Substitutions in an antibody Fv modelled against a DUF2237 protein

The target was a DUF2237 domain-containing protein, possibly a single domain of it, and the site was a mostly helical surface. All structures and binding outcomes were computational estimates, and none was measured.

Target sequence: MPFHPDPKINGLNVLGEPLASCCFSPITGYFRNGFCHTATTDLGQHTVCAEMTSEFLNFSQKVGNDLITPLPEHGFPGLQPGDFWCLCVTRWVEAYQNDMAPRVKLQACHQAVLAYVPLDLLMEYAV

Starting Fv: VH: EVQLVESGGVVVQPGGSLRLSCAASGFSISDYLMSWVRQAPGKGLEWVSLIYEGSSFIYYADSVKGRFTISRDNSKNSLYLQMSSLRAEDTALYYCASLYLTRGVGFGLIMGVWGKGTTVTVSS VL: DIQMTQSPSSLSASVGDRVTITCQASQVIYNFLNWYQQKPGKAPKLLIYDASTLQTGVPSRFSGSGSGTDFTFTISSLQPEDIATYYCQQAIKARTTFGPGTKVDIK

Folding the sequences together gives this model.
């Protein structure tokens, strides 16, 4: 499948600074380029760079967002505690509402998150 | 037309059991969190229970935990509340509600569609 | 659980009056607060979500403001059809809770 970079690839993070990388091992992001970039085609808005925990991974699996099981045919390696991953913003909010939200790398969270989550709230979860 | 219709409310004795149903039409409940909310005569709204799309996660108010069981059957587009060990304070109008009716906002617990309610009276 | 309070418990006002209702949460809920209207004998109806966003089809005389723990609901010019009880609801936690309600009547 061809890669088509979005003009927003070099967007700003939630702090108003150039968006930093989230993780390359495992390689994350909607575009699998290590950044929480987004585009109009990214309906899930994979914009929250979050540090995986056992609690969150188990919760996420239970609510129908299985991040543990590898899907090699889709390039998804399965995640373990300590991995960083670009989560859908609504999945991070869901976790927060259930007291299961993982910490986030603010520099790597795309500014689009701020339409859903107040910066003050995100800062309480900063790595 | 988007609609929720509750049924099953009757007069029941203390200690009794009762099952409420809520049938959805005009939309599929499979994509929505569903909730029961009750209102005692002359009183305010009290959240009772919440169930996730796939029945994967369920919450109860402390006042009903251990006595009430929420369930859903997405193939029948229906929500249920099995009530047992009923008490006088369970007397109320019971509403069914669906969440996530409003698009384009953050993930919230927004009760956008409500049914008309079904009355449960617990009386000797 | 997060406790919600409302003030006043009831009020009476004339048609055309500005009506203000307040809601307080026992802990910070940011902007995750909804307002519902319940007319006598009817089911509740969502008016405002995320503290200040009007639901589609809701008249512009209704508004909401606030964040954190303190929230305000305003009817800019009370109409006869606004006779109802108004409830706030915290939407930050799955174990959601409602305020006790504010009954609004016409003088």
């Amino acid at each position: 499948m061809p890669f088509h970079p979005d003009p927003k690839i070099n967007g700003l993070n939630v702090l108003g600074e150039p968006l930093a990388s989230c993780c390359f091992s495992p390689i994350t992001g909607y575009f699998r380029n290590g950044f929480c970039h987004t585009a109009t085609t990214d309906l899930g808005q994979h914009t929250v760079c979050a540090e995986m925990t056992s609690e969150f991974l188990n919760f996420s699996q239970k609510v129908g967002n299985d991040l543990i099981t590898p899907l090699p045919e889709h390039g998804f390696p399965g995640l373990q505690p300590g991995d960083f991953w670009c989560l859908c913003v609504t999945r991070w909010v869901e976790a927060y509402q259930n007291d299961m939200a993982p910490r986030v790398k603010l520099q790597a969270c795309h500014q689009a998150v701020l339409a859903y989550v107040p910066l003050d709230l995100l800062m309480e979860y900063a790595v | 037309e988007v609609q929720l219709v509750e049924s099953g409310g009757v007069v029941v004795q203390p200690g009794g059991s009762l099952r409420l149903s809520c049938a959805a039409s005009g939309f599929s409940i499979s994509d929505y969190l569903m909730s029961w909310v009750r209102q005692a005569p002359g009183k305010g709204l009290e959240w009772v229970s919440l169930i996730y799309e796939g029945s994967s996660f369920i919450y109860y108010a402390d006042s009903v935990k251990g006595r009430f069981t929420i369930s859903r059957d997405n193939s029948k587009n229906s929500l249920y509340l099995q009530m047992s060990s009923l008490r006088a304070e369970d007397t109320a109008l019971y509403y069914c509600a669906s969440l996530y009716l409003t698009r384009g906002v953050g993930f919230g617990l927004i009760m956008g569609v409500w049914g008309k309610g079904t009355t449960v009276t617990v009386s000797s | 659980d997060i406790q919600m309070t409302q003030s006043p418990s009831s009020l009476s006002a004339s048609v055309g009056d500005r009506v203000t209702i307040t809601c307080q949460a026992s802990q910070v809920i940011y902007n995750f607060l909804n307002w519902y209207q319940q007319k006598p004998g009817k089911a509740p109806k969502l008016l405002i979500y995320d503290a200040s966003t009007l639901q589609t089809g809701v008249p512009s005389r209704f508004s909401g403001s606030g964040s954190g723990t303190d929230f305000t609901f305003t009817i800019s010019s009370l109409q006869p059809e606004d006779i109802a009880t108004y409830y706030c609801q915290q939407a930050i936690k799955a174990r959601t809770t409602f305020g006790p309600g504010t009954k609004v009547d016409i003088k």

Heavy- and light-chain residues are prefixed H: and L:, target residues are unprefixed, and numbering is sequential along each chain. The site spanned helical residues at Phe59–Val63, Thr90–Asn98 and Ala115–Glu124, with Asp99 and Pro118 in loops. Each mutant was built from and compared with the reference, the best design so far.

H:Gly108Leu/L:Lys93Val replaced a glycine that grazed Gln97 and a lysine that formed a salt bridge with Asp99 and a hydrogen bond to the Tyr96 backbone. Predicted binding was reduced, and the starting Fv remained the reference. The mutant could not be placed confidently, but valine can make neither of the lysine's polar bonds, and leucine may have crowded the loop.

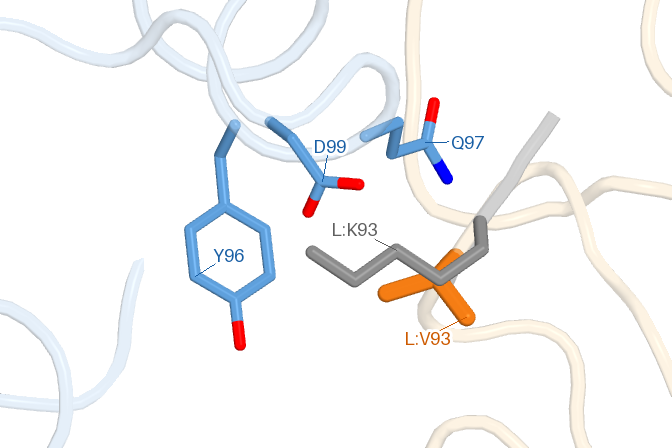
L:Lys93Val beside Tyr96, Gln97 and Asp99, with the old side chain gray, the new one orange and target residues blue. Dashes in these pictures mark polar contacts in a single prediction; the text goes by what most predictions agree on, which may be fewer bonds.

H:Phe57Val/H:Phe107Val removed two aromatic rings. H:Phe57 had lain against Phe59, Lys62, Val63 and Asn98, while H:Phe107 had touched Val93 and Gln97, bonding to the latter through its backbone. The modelled interaction became much stronger, and this mutant became the reference. H:Val57 only brushed the target, and H:Val107 kept the Val93 contact. Lost contacts did not explain the gain, although a smaller side chain may have relieved crowding.

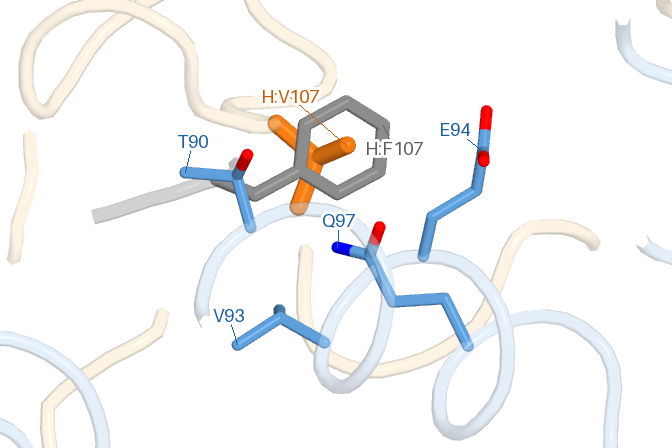
H:Phe107Val with Thr90, Val93, Glu94 and Gln97.

H:Val107Phe/L:Phe32Trp restored the ring at the position touching Val93 and enlarged a light-chain residue that scarcely reached Tyr116. This was a better predicted binder and was carried forward. L:Trp32 packed against Tyr96, whereas H:Phe107 found no consistent partner. Elsewhere, H:Val57 settled against Phe59 and H:Arg103 against Glu94, while L:Tyr30 lost a hydrogen bond to Glu124. The larger indole plausibly helped by reaching Tyr96, though it was not tested alone.

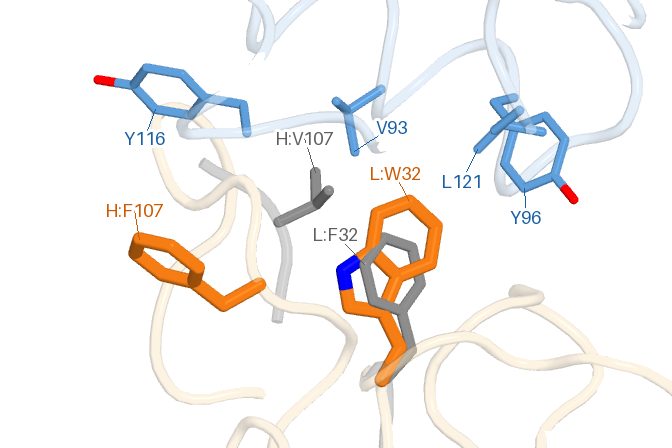
H:Val107Phe/L:Phe32Trp with Val93, Tyr96, Tyr116 and Leu121, the earlier binder overlaid on the new pose.

H:Ser56Gln/L:Tyr30Leu altered a serine that touched Lys62 and hydrogen-bonded to its backbone, and a tyrosine resting on Pro118 and Leu121. The mutant was predicted to bind far more weakly and was discarded. Glutamine still touched Lys62 but made no bond, and leucine reached only Pro118. H:Val57 also lost Phe59, and H:Arg103 lost Arg91 and Glu94. Glutamine was perhaps too long for the backbone bond, and leucine too small to cover the hydrophobic patch.

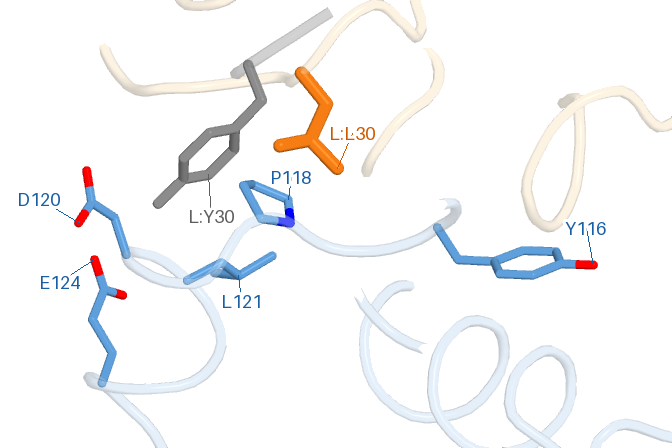
L:Tyr30Leu with Tyr116, Pro118, Asp120, Leu121 and Glu124.

H:Tyr59Met/L:Tyr30Trp exchanged the tyrosine that packed against and hydrogen-bonded to Asn98, along with the one on Pro118 and Leu121. The modelled interaction weakened, so the reference stood. Tryptophan kept both partners and added Asp120, but methionine hardly reached Asn98, and the same H:Val57 and H:Arg103 contacts disappeared. Losing the hydroxyl that bonded to the Asn98 amide was a likely cost.

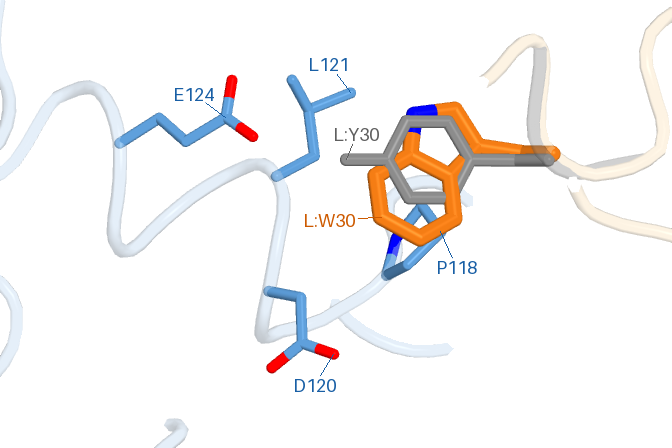
L:Tyr30Trp with Pro118, Asp120, Leu121 and Glu124.

H:Tyr59Leu/L:Tyr30Phe revisited those tyrosines, over Asn98 and over Pro118 and Leu121. It was a poorer predicted binder and was not kept. Phenylalanine touched the same residues as tryptophan had, while leucine made little contact with Asn98. H:Tyr52 gained packing on Glu94, but H:Val57 and H:Arg103 again lost theirs. Both mutants pointed toward the Asn98 bond, without excluding a cost at L:Tyr30.

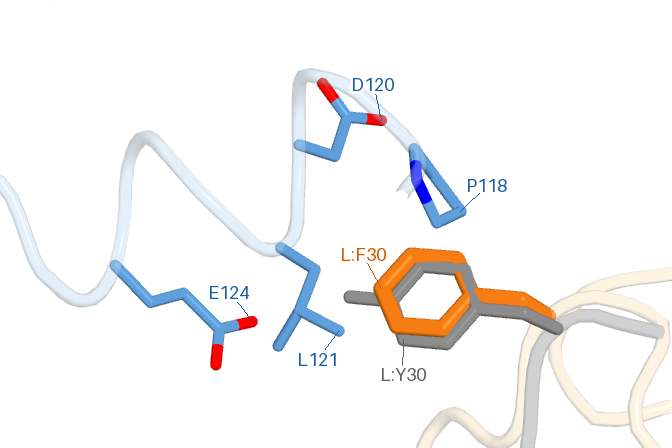
L:Tyr30Phe with Pro118, Asp120, Leu121 and Glu124.

In L:Ile92Val/L:Ala94Asn, the original isoleucine lay against Tyr96, and the alanine shared a backbone-to-backbone hydrogen bond with Gln97. Predicted binding was sharply reduced, and the reference was retained. No reliable pose emerged. Valine offers less packing surface, and asparagine might have disturbed the close backbone approach, but neither explanation could be checked.

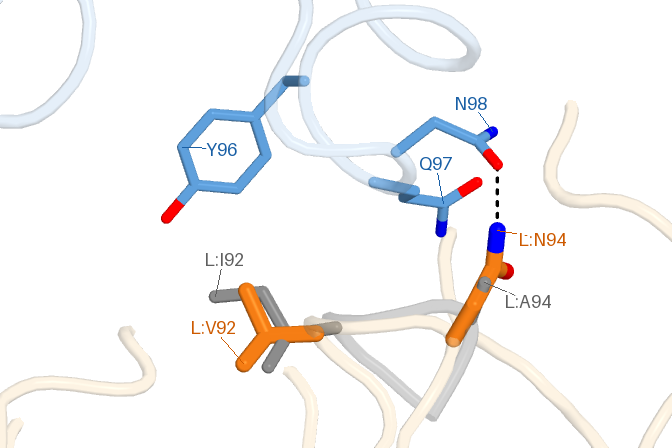
L:Ile92Val/L:Ala94Asn with Tyr96, Gln97 and Asn98.

H:Tyr52Gln/L:Lys93Trp changed two well-connected residues. The tyrosine touched Val63 and hydrogen-bonded to Glu94 and Asn98, while the lysine lay along Tyr96 and Gln97, bonding to the Tyr96 backbone and Asp99. The pair was predicted to weaken binding greatly and was dropped. The pose was uncertain, but tryptophan cannot form a salt bridge, and glutamine lacks tyrosine's ring and reach.

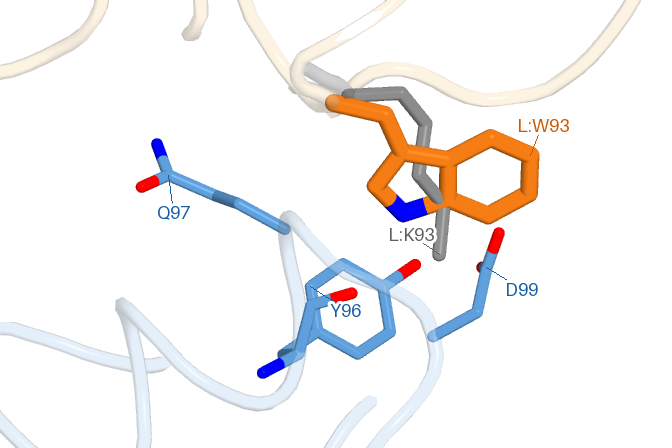
L:Lys93Trp with Tyr96, Gln97 and Asp99, the mutant overlaid on the reference pose.

H:Arg103Thr/L:Trp32Phe shortened an arginine that bonded to the Val63 backbone and touched Glu94 and the like-charged Arg91, and reverted the tryptophan on Tyr96. Weaker binding was predicted, leaving the reference in place. Threonine made no lasting contact, and phenylalanine merely skimmed Tyr116 and Pro118. L:Tyr30 regained its Glu124 bond, but L:Ala91 lost its backbone bond to Gln97. Any relief of charge repulsion apparently failed to offset these losses.

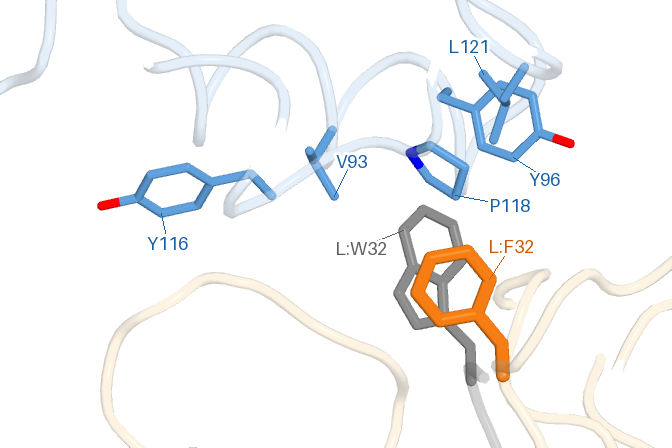
L:Trp32Phe with Val93, Tyr96, Tyr116, Pro118 and Leu121.

H:Arg103Trp/L:Lys93His put rings in place of the arginine near Val63, Arg91 and Glu94 and the lysine paired with Asp99. The modelled interaction became much weaker, and the mutant was set aside. Like the other mutants lacking L:Lys93, it had no dependable pose. Histidine, shorter and mostly neutral, was probably a poor partner for Asp99, though the tryptophan may also have contributed.

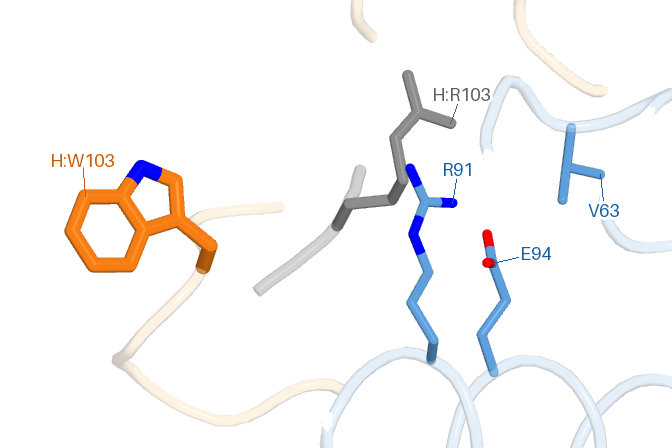
H:Arg103Trp with Val63, Arg91 and Glu94, the mutant overlaid on the reference pose.

H:Arg103Thr/L:Ile92Arg combined removal of the same arginine with replacement of the isoleucine against Tyr96. This much poorer predicted binder was not retained. Threonine again had no stable partner. L:Arg92 packed on and hydrogen-bonded to Tyr96, and H:Leu109 gained packing on Gln97, but L:Lys93 lost its hold on Tyr96 and Gln97. The new arginine may have displaced its positively charged neighbor.

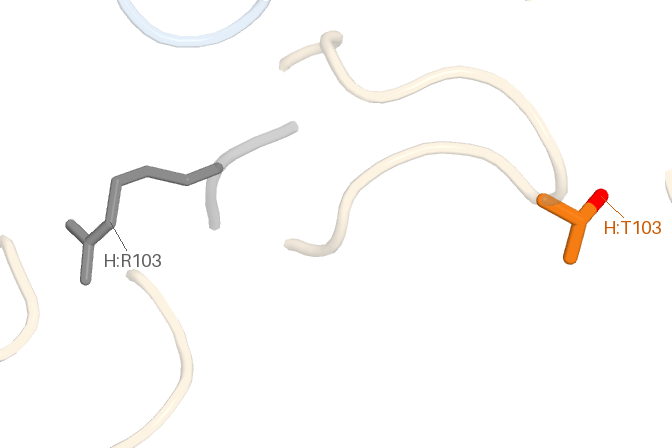
H:Arg103Thr, with the earlier binder overlaid on the new pose and no target residue close enough to draw.

H:Glu53Gln/H:Val105Lys involved residues with no persistent target contact. The mutant was predicted to bind more tightly and became the reference. H:Lys105 reached Tyr116, H:Gln53 remained unengaged, and H:Arg103 stopped packing on Arg91 and Glu94. The long lysine side chain may have added useful packing. Both substitutions also made the binder more positive, which could suit a site bearing several acidic residues.

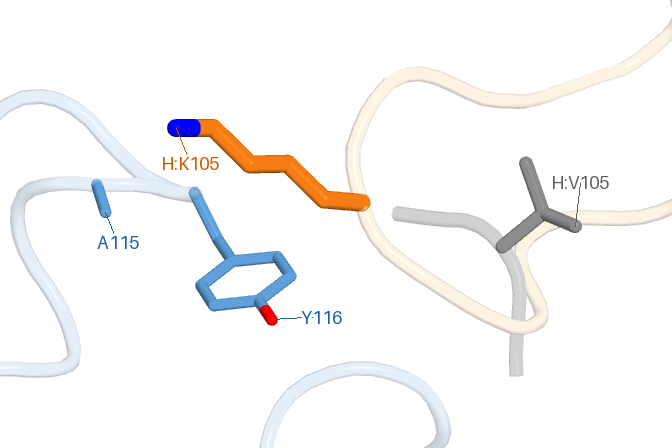
H:Val105Lys with Ala115 and Tyr116, the earlier binder overlaid on the new pose.

H:Leu109Ala/L:Tyr30Gly trimmed a leucine that lightly touched Gln97 and removed the ring over Pro118 and Leu121. Predicted binding fell steeply, and the reference was kept. Alanine made no steady contact, glycine barely met Pro118, and L:Trp32 lost its packing on Tyr96. Uncovering the hydrophobic patch was a likely cause, and either removed side chain might also have supported the tryptophan.

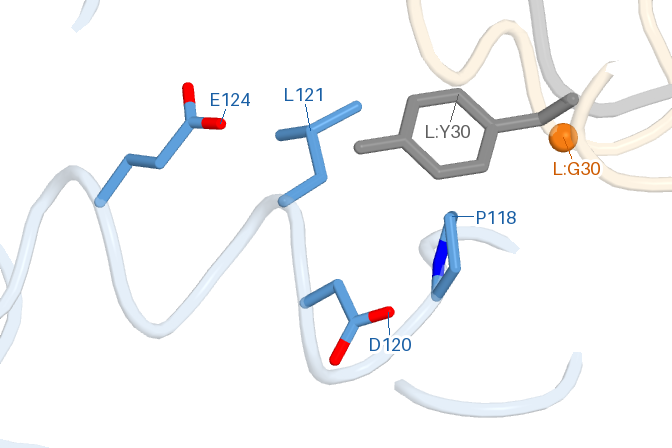
L:Tyr30Gly with Pro118, Asp120, Leu121 and Glu124.

H:Phe107Glu/L:Ile92Glu introduced acids at hydrophobic positions that now touched Val93 and Tyr96, respectively. The substitutions were predicted to weaken binding and were not adopted. H:Glu107 packed on and hydrogen-bonded to Thr90, L:Glu92 did likewise with Tyr96, and L:Tyr30 recovered its Glu124 bond. However, H:Tyr52 lost its bond to Glu94, and L:Trp32 left Val93. The new bonds probably did not repay the cost of placing negative charges against a partly hydrophobic, acidic surface.

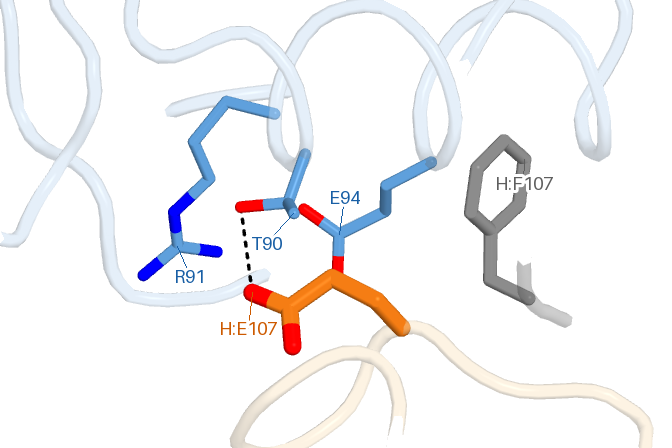
H:Phe107Glu with Thr90, Arg91 and Glu94, the earlier binder overlaid on the new pose.

The best design overall carried H:Glu53Gln/H:Phe57Val/H:Val105Lys/L:Phe32Trp, with H:Phe107 restored. It had a confidently modelled interface and was predicted to bind far more tightly than the starting Fv.

Final Fv: VH: EVQLVESGGVVVQPGGSLRLSCAASGFSISDYLMSWVRQAPGKGLEWVSLIYQGSSVIYYADSVKGRFTISRDNSKNSLYLQMSSLRAEDTALYYCASLYLTRGKGFGLIMGVWGKGTTVTVSS VL: DIQMTQSPSSLSASVGDRVTITCQASQVIYNWLNWYQQKPGKAPKLLIYDASTLQTGVPSRFSGSGSGTDFTFTISSLQPEDIATYYCQQAIKARTTFGPGTKVDIK

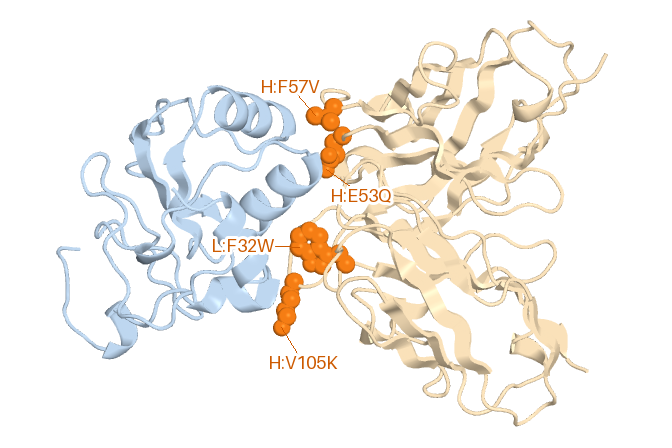
The final complex, with the target pale blue, the binder pale orange and side chains differing from the start shown as orange spheres.

Because substitutions came in pairs, individual preferences remained inferences. The predictions favored a binder centered on target residues Tyr96–Asp99. L:Lys93 supplied a long, positive side chain for Asp99 and the Tyr96 backbone, L:Ala91 and L:Ala94 made backbone bonds to Gln97, and H:Tyr52 and H:Tyr59 offered hydroxyl-bearing rings to Asn98, the former also to Glu94. Around this core, they favored hydrophobic cover of Val93 and Tyr96 by H:Phe107, L:Trp32 and L:Ile92, and a tyrosine at L:30 over Pro118 and Leu121. At the edges, the preferred design used small side chains at H:56 and H:57 beside Lys62 and Phe59, and a lysine at H:105 reaching Tyr116. The predictions disfavored removing the L:93 charge, stripping the interface tyrosines, or putting charged residues at L:92 or an acid at H:107, even when new hydrogen bonds formed.